Engineer: What is the starting design, and how does it sit?

Analyst: It is an antibody Fv against a DNA-binding LytR/AlgR family response regulator from Aurantimonadaceae. Every structure and outcome here is computed, with no binding measurements behind it.

Engineer: The target sequence is: MKILIVEDEPIIAIDLEDIVLSQVGAAEVLVVDSLDAALSSLAGGIDFALLDIALGSAGETSLPIAQRLLRDRVPFCFVSSSLDNLPATFNAVPKVSKPFRPEQVAELLPVAA

The starting Fv is: VH: QVQLQESGPGLVKPSETLSLTCTVSGFSLDIKVVHWVRQAPGKGLEWLGVISLKGLKGYNTPFTSRLTISVDTSKNQFSLKLSSVTAADTAVYYCARLLLMGNSHWGQGTLVTVSS VL: EIVLTQSPDFQSVTPKEKVTITCRASQSVSYRLHWYQQKPDQSPKLLIKHADKLESGIPSRFSGSGSGTDFTLTINSLEAEDAATYYCQQSQSLPYTFGQGTKLEIK

Structure prediction before any mutation:
Amino acid sequence: MKILIVEDEPIIAIDLEDIVLSQVGAAEVLVVDSLDAALSSLAGGIDFALLDIALGSAGETSLPIAQRLLRDRVPFCFVSSSLDNLPATFNAVPKVSKPFRPEQVAELLPVAA
Amino acid sequence: QVQLQESGPGLVKPSETLSLTCTVSGFSLDIKVVHWVRQAPGKGLEWLGVISLKGLKGYNTPFTSRLTISVDTSKNQFSLKLSSVTAADTAVYYCARLLLMGNSHWGQGTLVTVSS
Amino acid sequence: EIVLTQSPDFQSVTPKEKVTITCRASQSVSYRLHWYQQKPDQSPKLLIKHADKLESGIPSRFSGSGSGTDFTLTINSLEAEDAATYYCQQSQSLPYTFGQGTKLEIK
């Protein structure tokens, strides 16, 4: 199972990877910190994603990734401090506000069969 | 069982470079993140830095000019280099996997003494 | 950088009594505060993660509480084997920081 994490803050990226590996021990985890790296990661196919919305560049967001994942029917959730004003197309997408407790993220991850 | 083992020379002369290796062995060879922590004799714990297999790094501010943390993925080895050492760098050095939900793992530590 | 200040620095305690150690952060760390035990010549051992979650294999006499800036480690009925130095550590932001430590000795 391949899980993508899009997060530009190193400590949060480390935290999210820890949560994923603790819940889905066989997961292959990809961690990227930019929109371009995230788009490149999709070429190999992914099974799930954890997306921060605001990325380090001025105005850069992960919303293009989220749009593509919706189109391709790949499950994902947002993990962000910037959950305000999300487009209505994302209303059904699970969301976790920063700061978060680990179990809030863990309960949204795919269950290993 | 996952094990982390520090190794290095134990004695380093002032102004030289301290070099340590953390070797990961056991059940999981995919430890993706290693932290470095040190403890001067009789003193508290001091976080030095973190590195991931993807090259994600962070250093404690006082060490940004002297400290290099690296990884050799072909050997499952993490390395620490601290340049221009003084007696204040005498400490037990640990490598550790510090996890939020999983088990934490610490090496046994290696004492490095800086002395002429 | 987030400074963690523990209290007390040292305490001599009687077995079976309750011990409370505090950790105060210079700014909010939310619940990202962890407690370690270290015995002489040993590596630190995690006791409590995320303020109040007992690590697997740790006796239930240990508990943690708090959020934000004020945190407490409690040992409800001290055992002789609990003589050690205790550290708090925050993972809210880099650099990670530790408190200065609290040494517990048995009377």

Which residues meet?

Analyst: Numbering is sequential along each chain, with HC and LC marking the binder's heavy and light chains. On a helical stretch of the target, HC V33, V50 and L56 surround target I14, while LC L94 and Y96 cover target I11. LC R32 forms a salt bridge with target D15, and LC Y31 lies against the target loop at F100 and R101.

Engineer: What does HC K to Y at position 32 do to the interaction?

Analyst: Nothing notable; the predicted interaction holds. Tyrosine keeps lysine's contact with target L21 and adds a hydrogen bond to its backbone, without evident benefit. The starting design remains the template, the running best on which mutants are built.

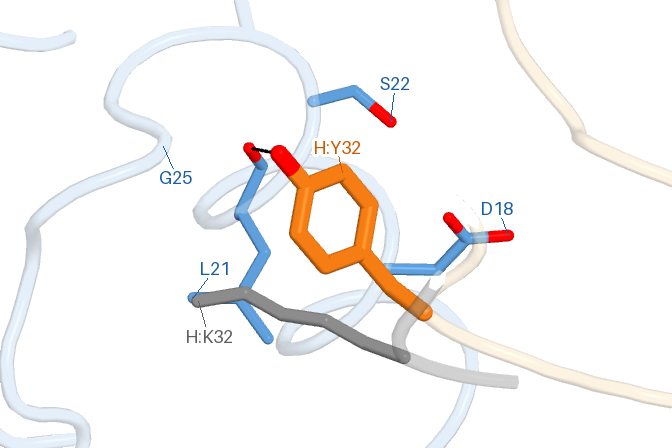
HC K to Y at position 32 near target D18, L21, S22 and G25, with the old binder overlaid on the new pose (old side chain gray, new orange, target blue). Here and below, any dashes link polar atoms that lie close in one sampled model; the text goes by what most predictions agree on, which may be fewer bonds.

Engineer: Do HC K to S at position 54, HC L to Y at position 100 and LC Y to F at position 31 make a better binder?

Analyst: Yes, in the prediction, and this becomes the template. HC S54 hydrogen-bonds to target E17 and touches target V31, where lysine only grazed the surface. HC Y100 loses leucine's packing against target D15 and P102, and LC F31 keeps its loop packing but sheds the hydrogen bonds. Serine plausibly helps, but no edit is isolated.

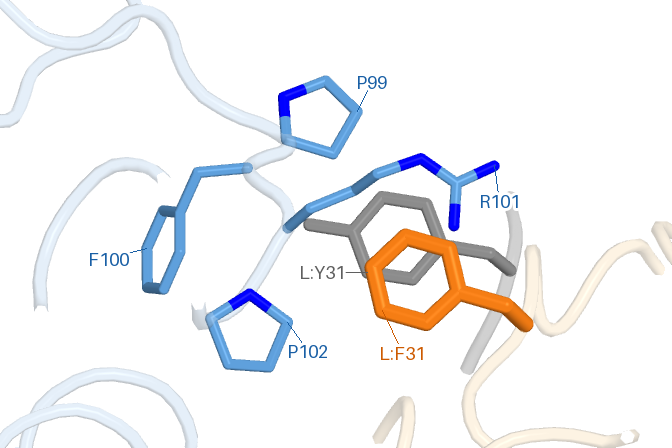
LC Y to F at position 31, beside target P99 through P102.

Engineer: With HC D to L at position 30 and Y to H at position 100, would it lose grip?

Analyst: No, its modelled grip stays the same. HC position 30 still only skims target G25, and the hydrogen bond from HC position 100 to target D18 uses the backbone, which either residue supplies.

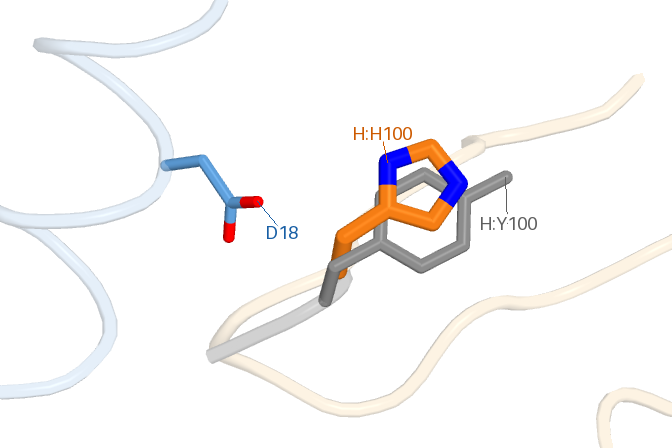
HC Y to H at position 100, beside target D18.

Engineer: What does LC Q to F at position 92 do?

Analyst: The predicted interaction holds. Both side chains merely brush target I11, and the edit is not kept.

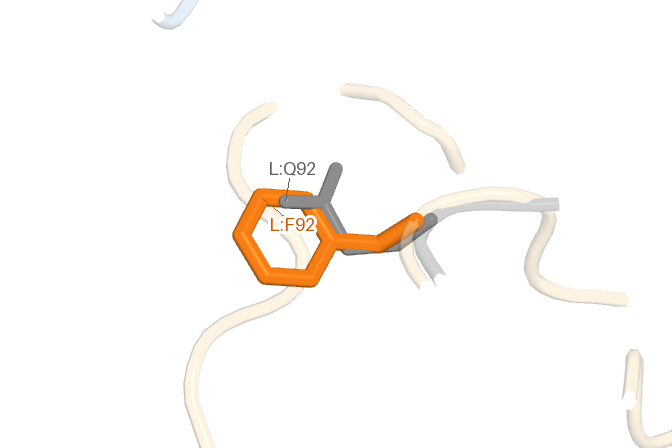
LC Q to F at position 92, with no target residue close enough to draw.

Engineer: Do HC D to Y at position 30, HC I to L at position 31 and LC F to E at position 31 improve the binder?

Analyst: No, it is predicted to be far worse, with no reliable placement on the target. The HC positions had little contact, whereas LC F31 rested on target F100 and R101. Trading that ring for a charge is the likeliest cause, though unproven.

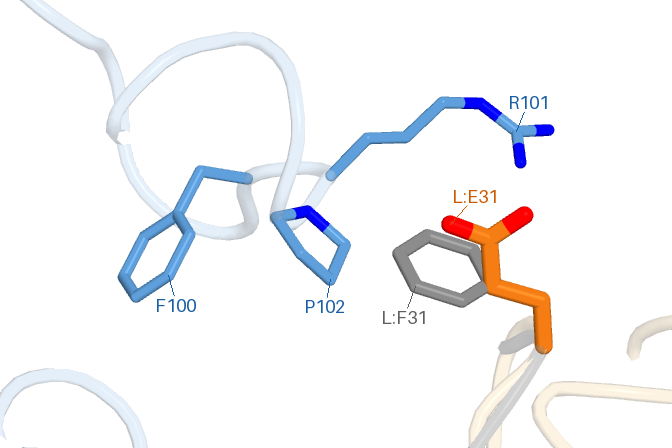
LC F to E at position 31, overlaid on the earlier pose near target F100, R101 and P102.

Engineer: Would HC D to N at position 30 with LC F to Y at position 31 cost any grip?

Analyst: No, the expected grip is unchanged, as is the template. The restored hydroxyl bonds to the target F100 backbone, while HC S54 loses its bond to target E17 and HC N30 stays peripheral. Either ring seems to suit the loop.

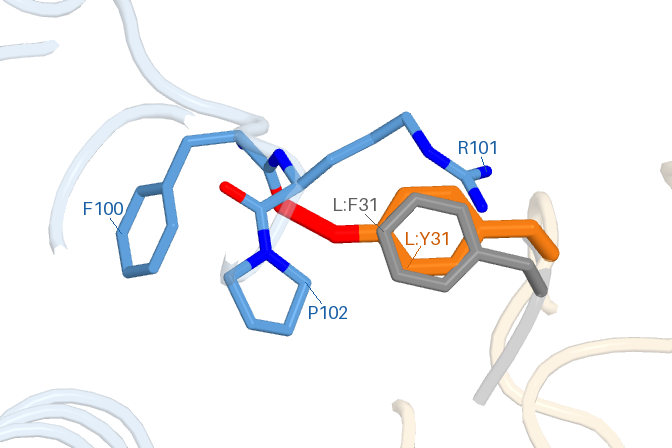
LC F to Y at position 31, beside target F100, R101 and P102.

Engineer: What comes of HC D to M at position 30, HC L to W at position 56 and LC K to R at position 53?

Analyst: Nothing notable is predicted, so none is kept. HC M30 reaches target A26, and HC W56 trades target A13 for P10 while retaining I14. LC R53 pairs with target E103 but approaches the positive target R101. With hydrogen bonds also lost elsewhere, gains and losses may cancel.

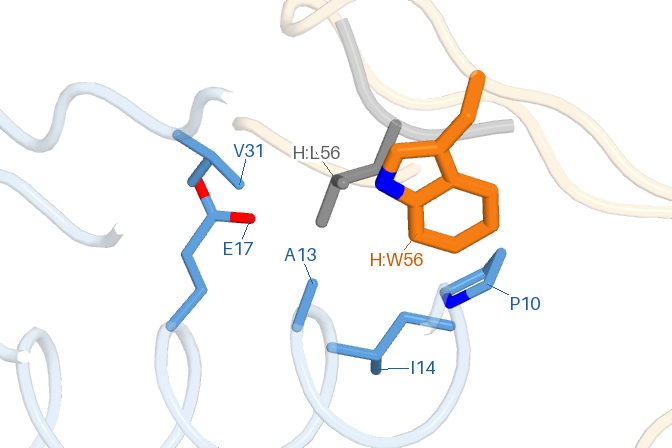
HC L to W at position 56, among target P10, A13, I14, E17 and V31.

Engineer: Does LC H to I at position 50 make a better binder?

Analyst: No, a worse one by prediction. Histidine rested against target P102, which isoleucine hardly reaches. The pose shifts, and HC Y100 loses its backbone bond to target D18. A flat ring may fit that proline better than a branched chain.

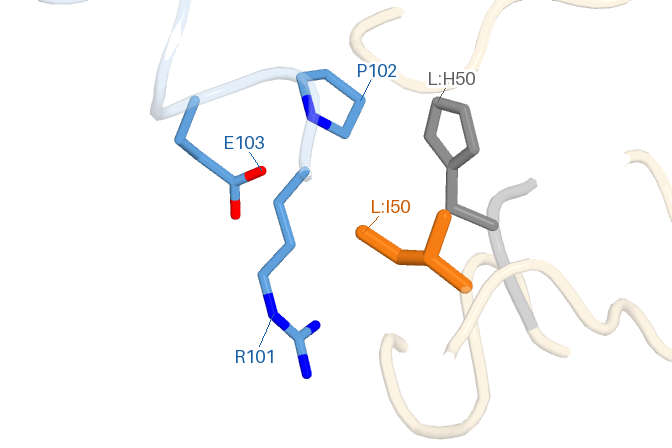
LC H to I at position 50, beside target R101, P102 and E103.

Engineer: Would a mutant with HC D to W at position 30, HC S to K at position 54 and LC R to Y at position 32 lose grip?

Analyst: Yes, its predicted grip loosens greatly, and no dependable pose emerges. Tyrosine cannot reproduce LC R32's salt bridge to target D15, and the serine that bonded to target E17 is gone. Since the starting design docks with HC K54, I suspect the arginine loss, though the tryptophan could contribute.

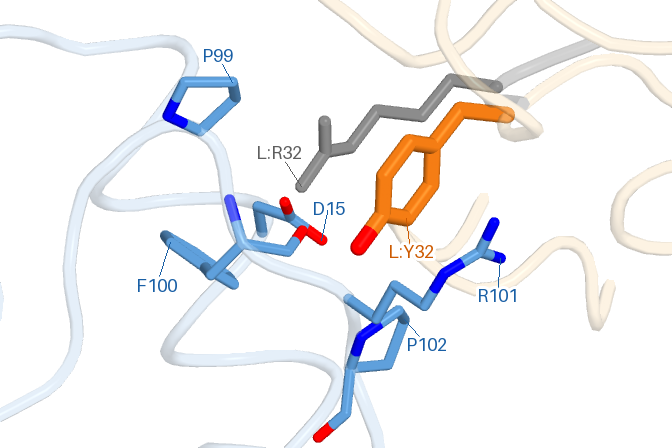
LC R to Y at position 32, overlaid on the earlier pose near target D15 and P99 through P102.

Engineer: What do HC D to Y at position 30 and K to M at position 57 do?

Analyst: The computed interaction holds, and the template stays. Neither position engages the target appreciably, before or after. HC Y30 alone therefore probably does not explain the collapse of the earlier mutant carrying it.

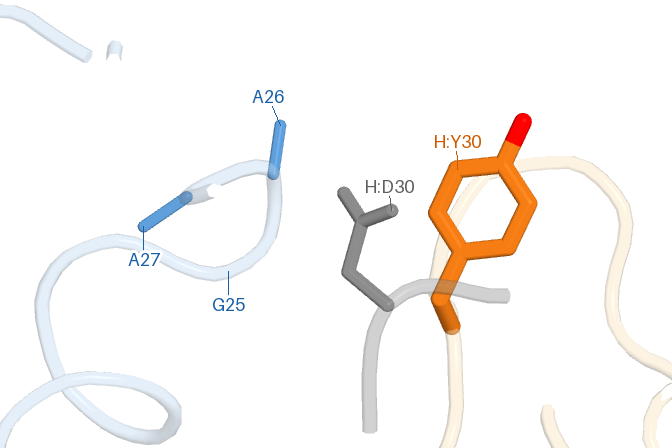
HC D to Y at position 30, near target G25, A26 and A27.

Engineer: Does LC L to Y at position 94 improve the binder?

Analyst: Yes, it is predicted to, and it joins the template. Leucine touched target I11; the larger ring spans target P10 too, apparently covering more of this hydrophobic patch. HC V33 and S52 also settle against target I14, although HC Y100 loses its bond to target D18.

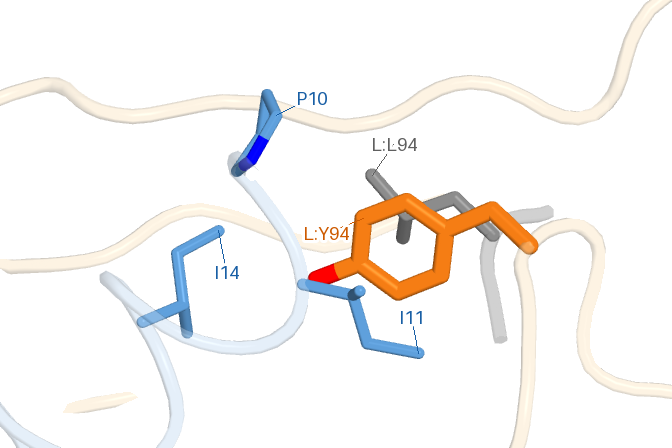
LC L to Y at position 94, beside target P10, I11 and I14.

Engineer: Would HC V to P at position 50 cost grip?

Analyst: Yes, the modelled grip loosens. Proline retains little of valine's contact with target I14, and HC S52 leaves that residue too. Its constrained backbone may disturb the local fit.

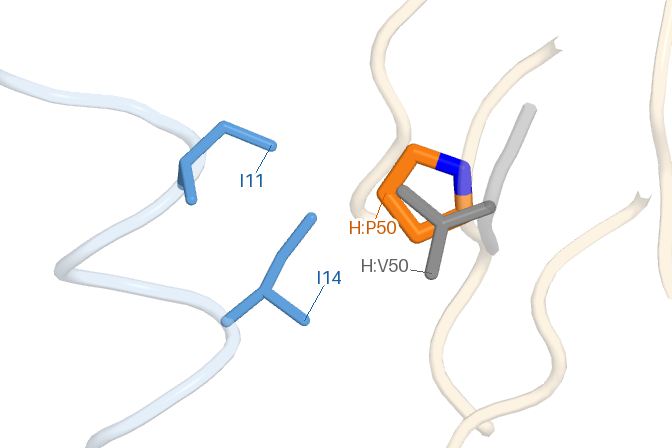
HC V to P at position 50, near target I11 and I14.

Engineer: What do HC V to L at position 50 and K to V at position 57 do?

Analyst: They greatly loosen the predicted interaction. Leucine still meets target I14, while HC V57 loses lysine's faint touch there. HC S52 parts from target I14 and E17, and HC V33 from target D18. Leucine's bulk may displace its neighbours, but the edits cannot be separated.

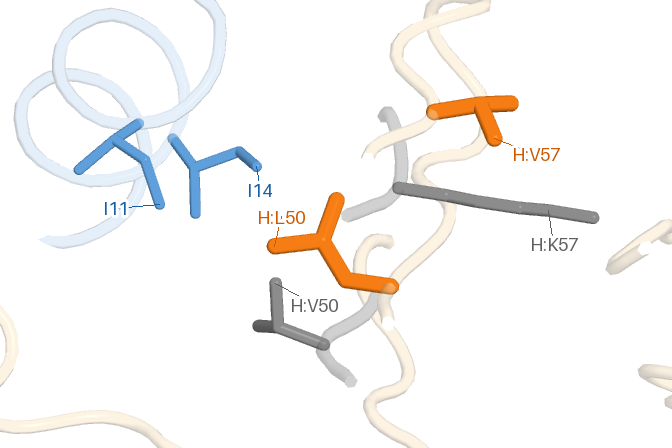
HC V to L at position 50 and K to V at position 57, near target I11 and I14.

Engineer: Does LC Y to R at position 96 make a better binder?

Analyst: No, it is computed to be worse. Arginine gains a salt bridge to target D15 but abandons tyrosine's packing against target I11. A charge may be costly beside that hydrophobic residue, especially as LC R32 already pairs with the aspartate.

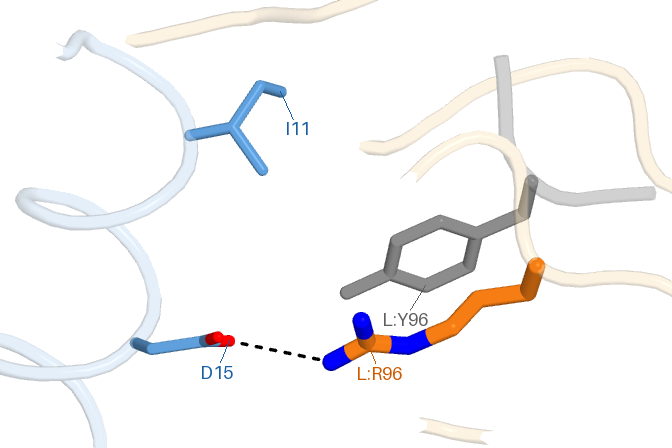
LC Y to R at position 96, beside target I11 and D15.

Engineer: Would HC K to H at position 32 loosen the grip?

Analyst: No, the predicted grip tightens, and the edit enters the template. Histidine sits against target L21 as lysine did, and HC V50 loses its packing on target I14. These contacts do not explain the gain.

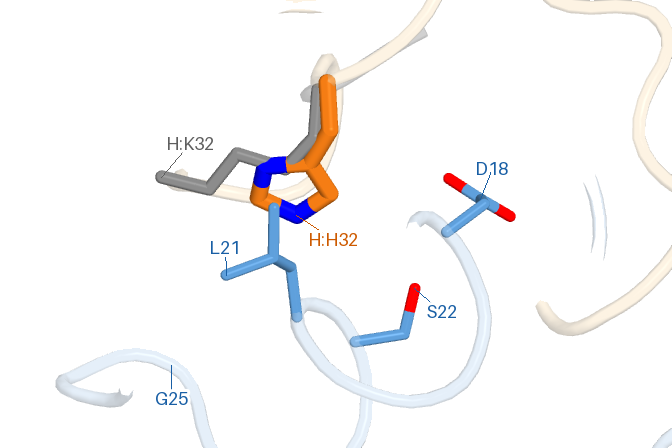
HC K to H at position 32, near target D18, L21, S22 and G25.

Engineer: What do HC K to T at position 57 and LC Y to L at position 96 do?

Analyst: They tighten the modelled interaction, and both are kept. Threonine stays marginal like lysine, and leucine touches target I11 less than tyrosine did. However, HC H32 gains a hydrogen bond to target D18, and LC Y94 reaches target I14. The smaller side chains may together let others settle closer.

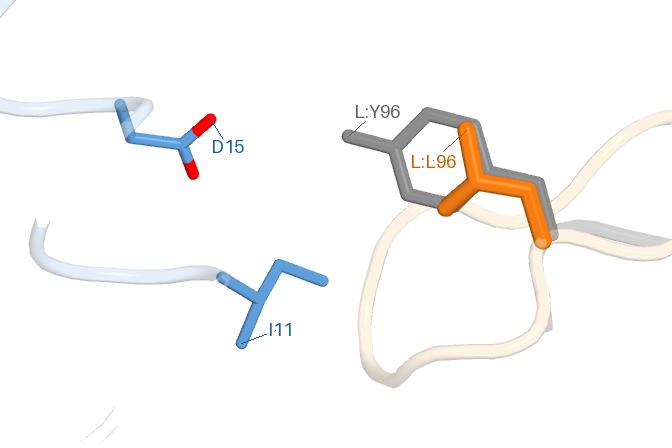
LC Y to L at position 96, near target I11 and D15.

Engineer: Which design is best overall?

Analyst: That mutant, predicted to be far better than the start, with a confidently modelled interface. It carries HC H32, S54, T57 and Y100, and LC F31, Y94 and L96.

Its sequence is: VH: QVQLQESGPGLVKPSETLSLTCTVSGFSLDIHVVHWVRQAPGKGLEWLGVISLSGLTGYNTPFTSRLTISVDTSKNQFSLKLSSVTAADTAVYYCARLLYMGNSHWGQGTLVTVSS VL: EIVLTQSPDFQSVTPKEKVTITCRASQSVSFRLHWYQQKPDQSPKLLIKHADKLESGIPSRFSGSGSGTDFTLTINSLEAEDAATYYCQQSQSYPLTFGQGTKLEIK

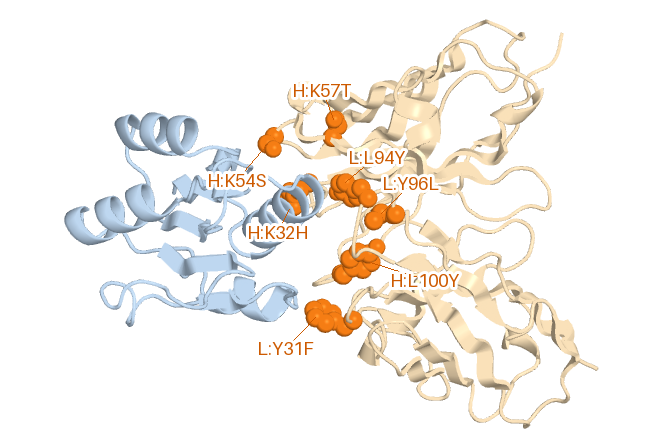
The final complex, with the target pale blue, the binder pale orange and side chains differing from the start as orange spheres.

Engineer: What does this target want from a binder?

Analyst: The predictions favor hydrophobic cover for target P10, I11 and I14, through tyrosine at LC 94 and aliphatic residues at HC 33 and 56, with valine retained at HC 50. The target's acids take polar partners: LC R32 for D15, HC S52 and S54 for E17, and HC H32 for D18. Along target P99 through P102, rings are favored, with phenylalanine or tyrosine at LC 31 and histidine at LC 50. The substitutions tried at HC 30 and LC 92 offer little.

The predictions disfavor proline at HC 50, isoleucine at LC 50 and arginine at LC 96. Less certainly, since the edits came in groups, they warn against glutamate at LC 31, replacing LC R32, and combining HC L50 with V57.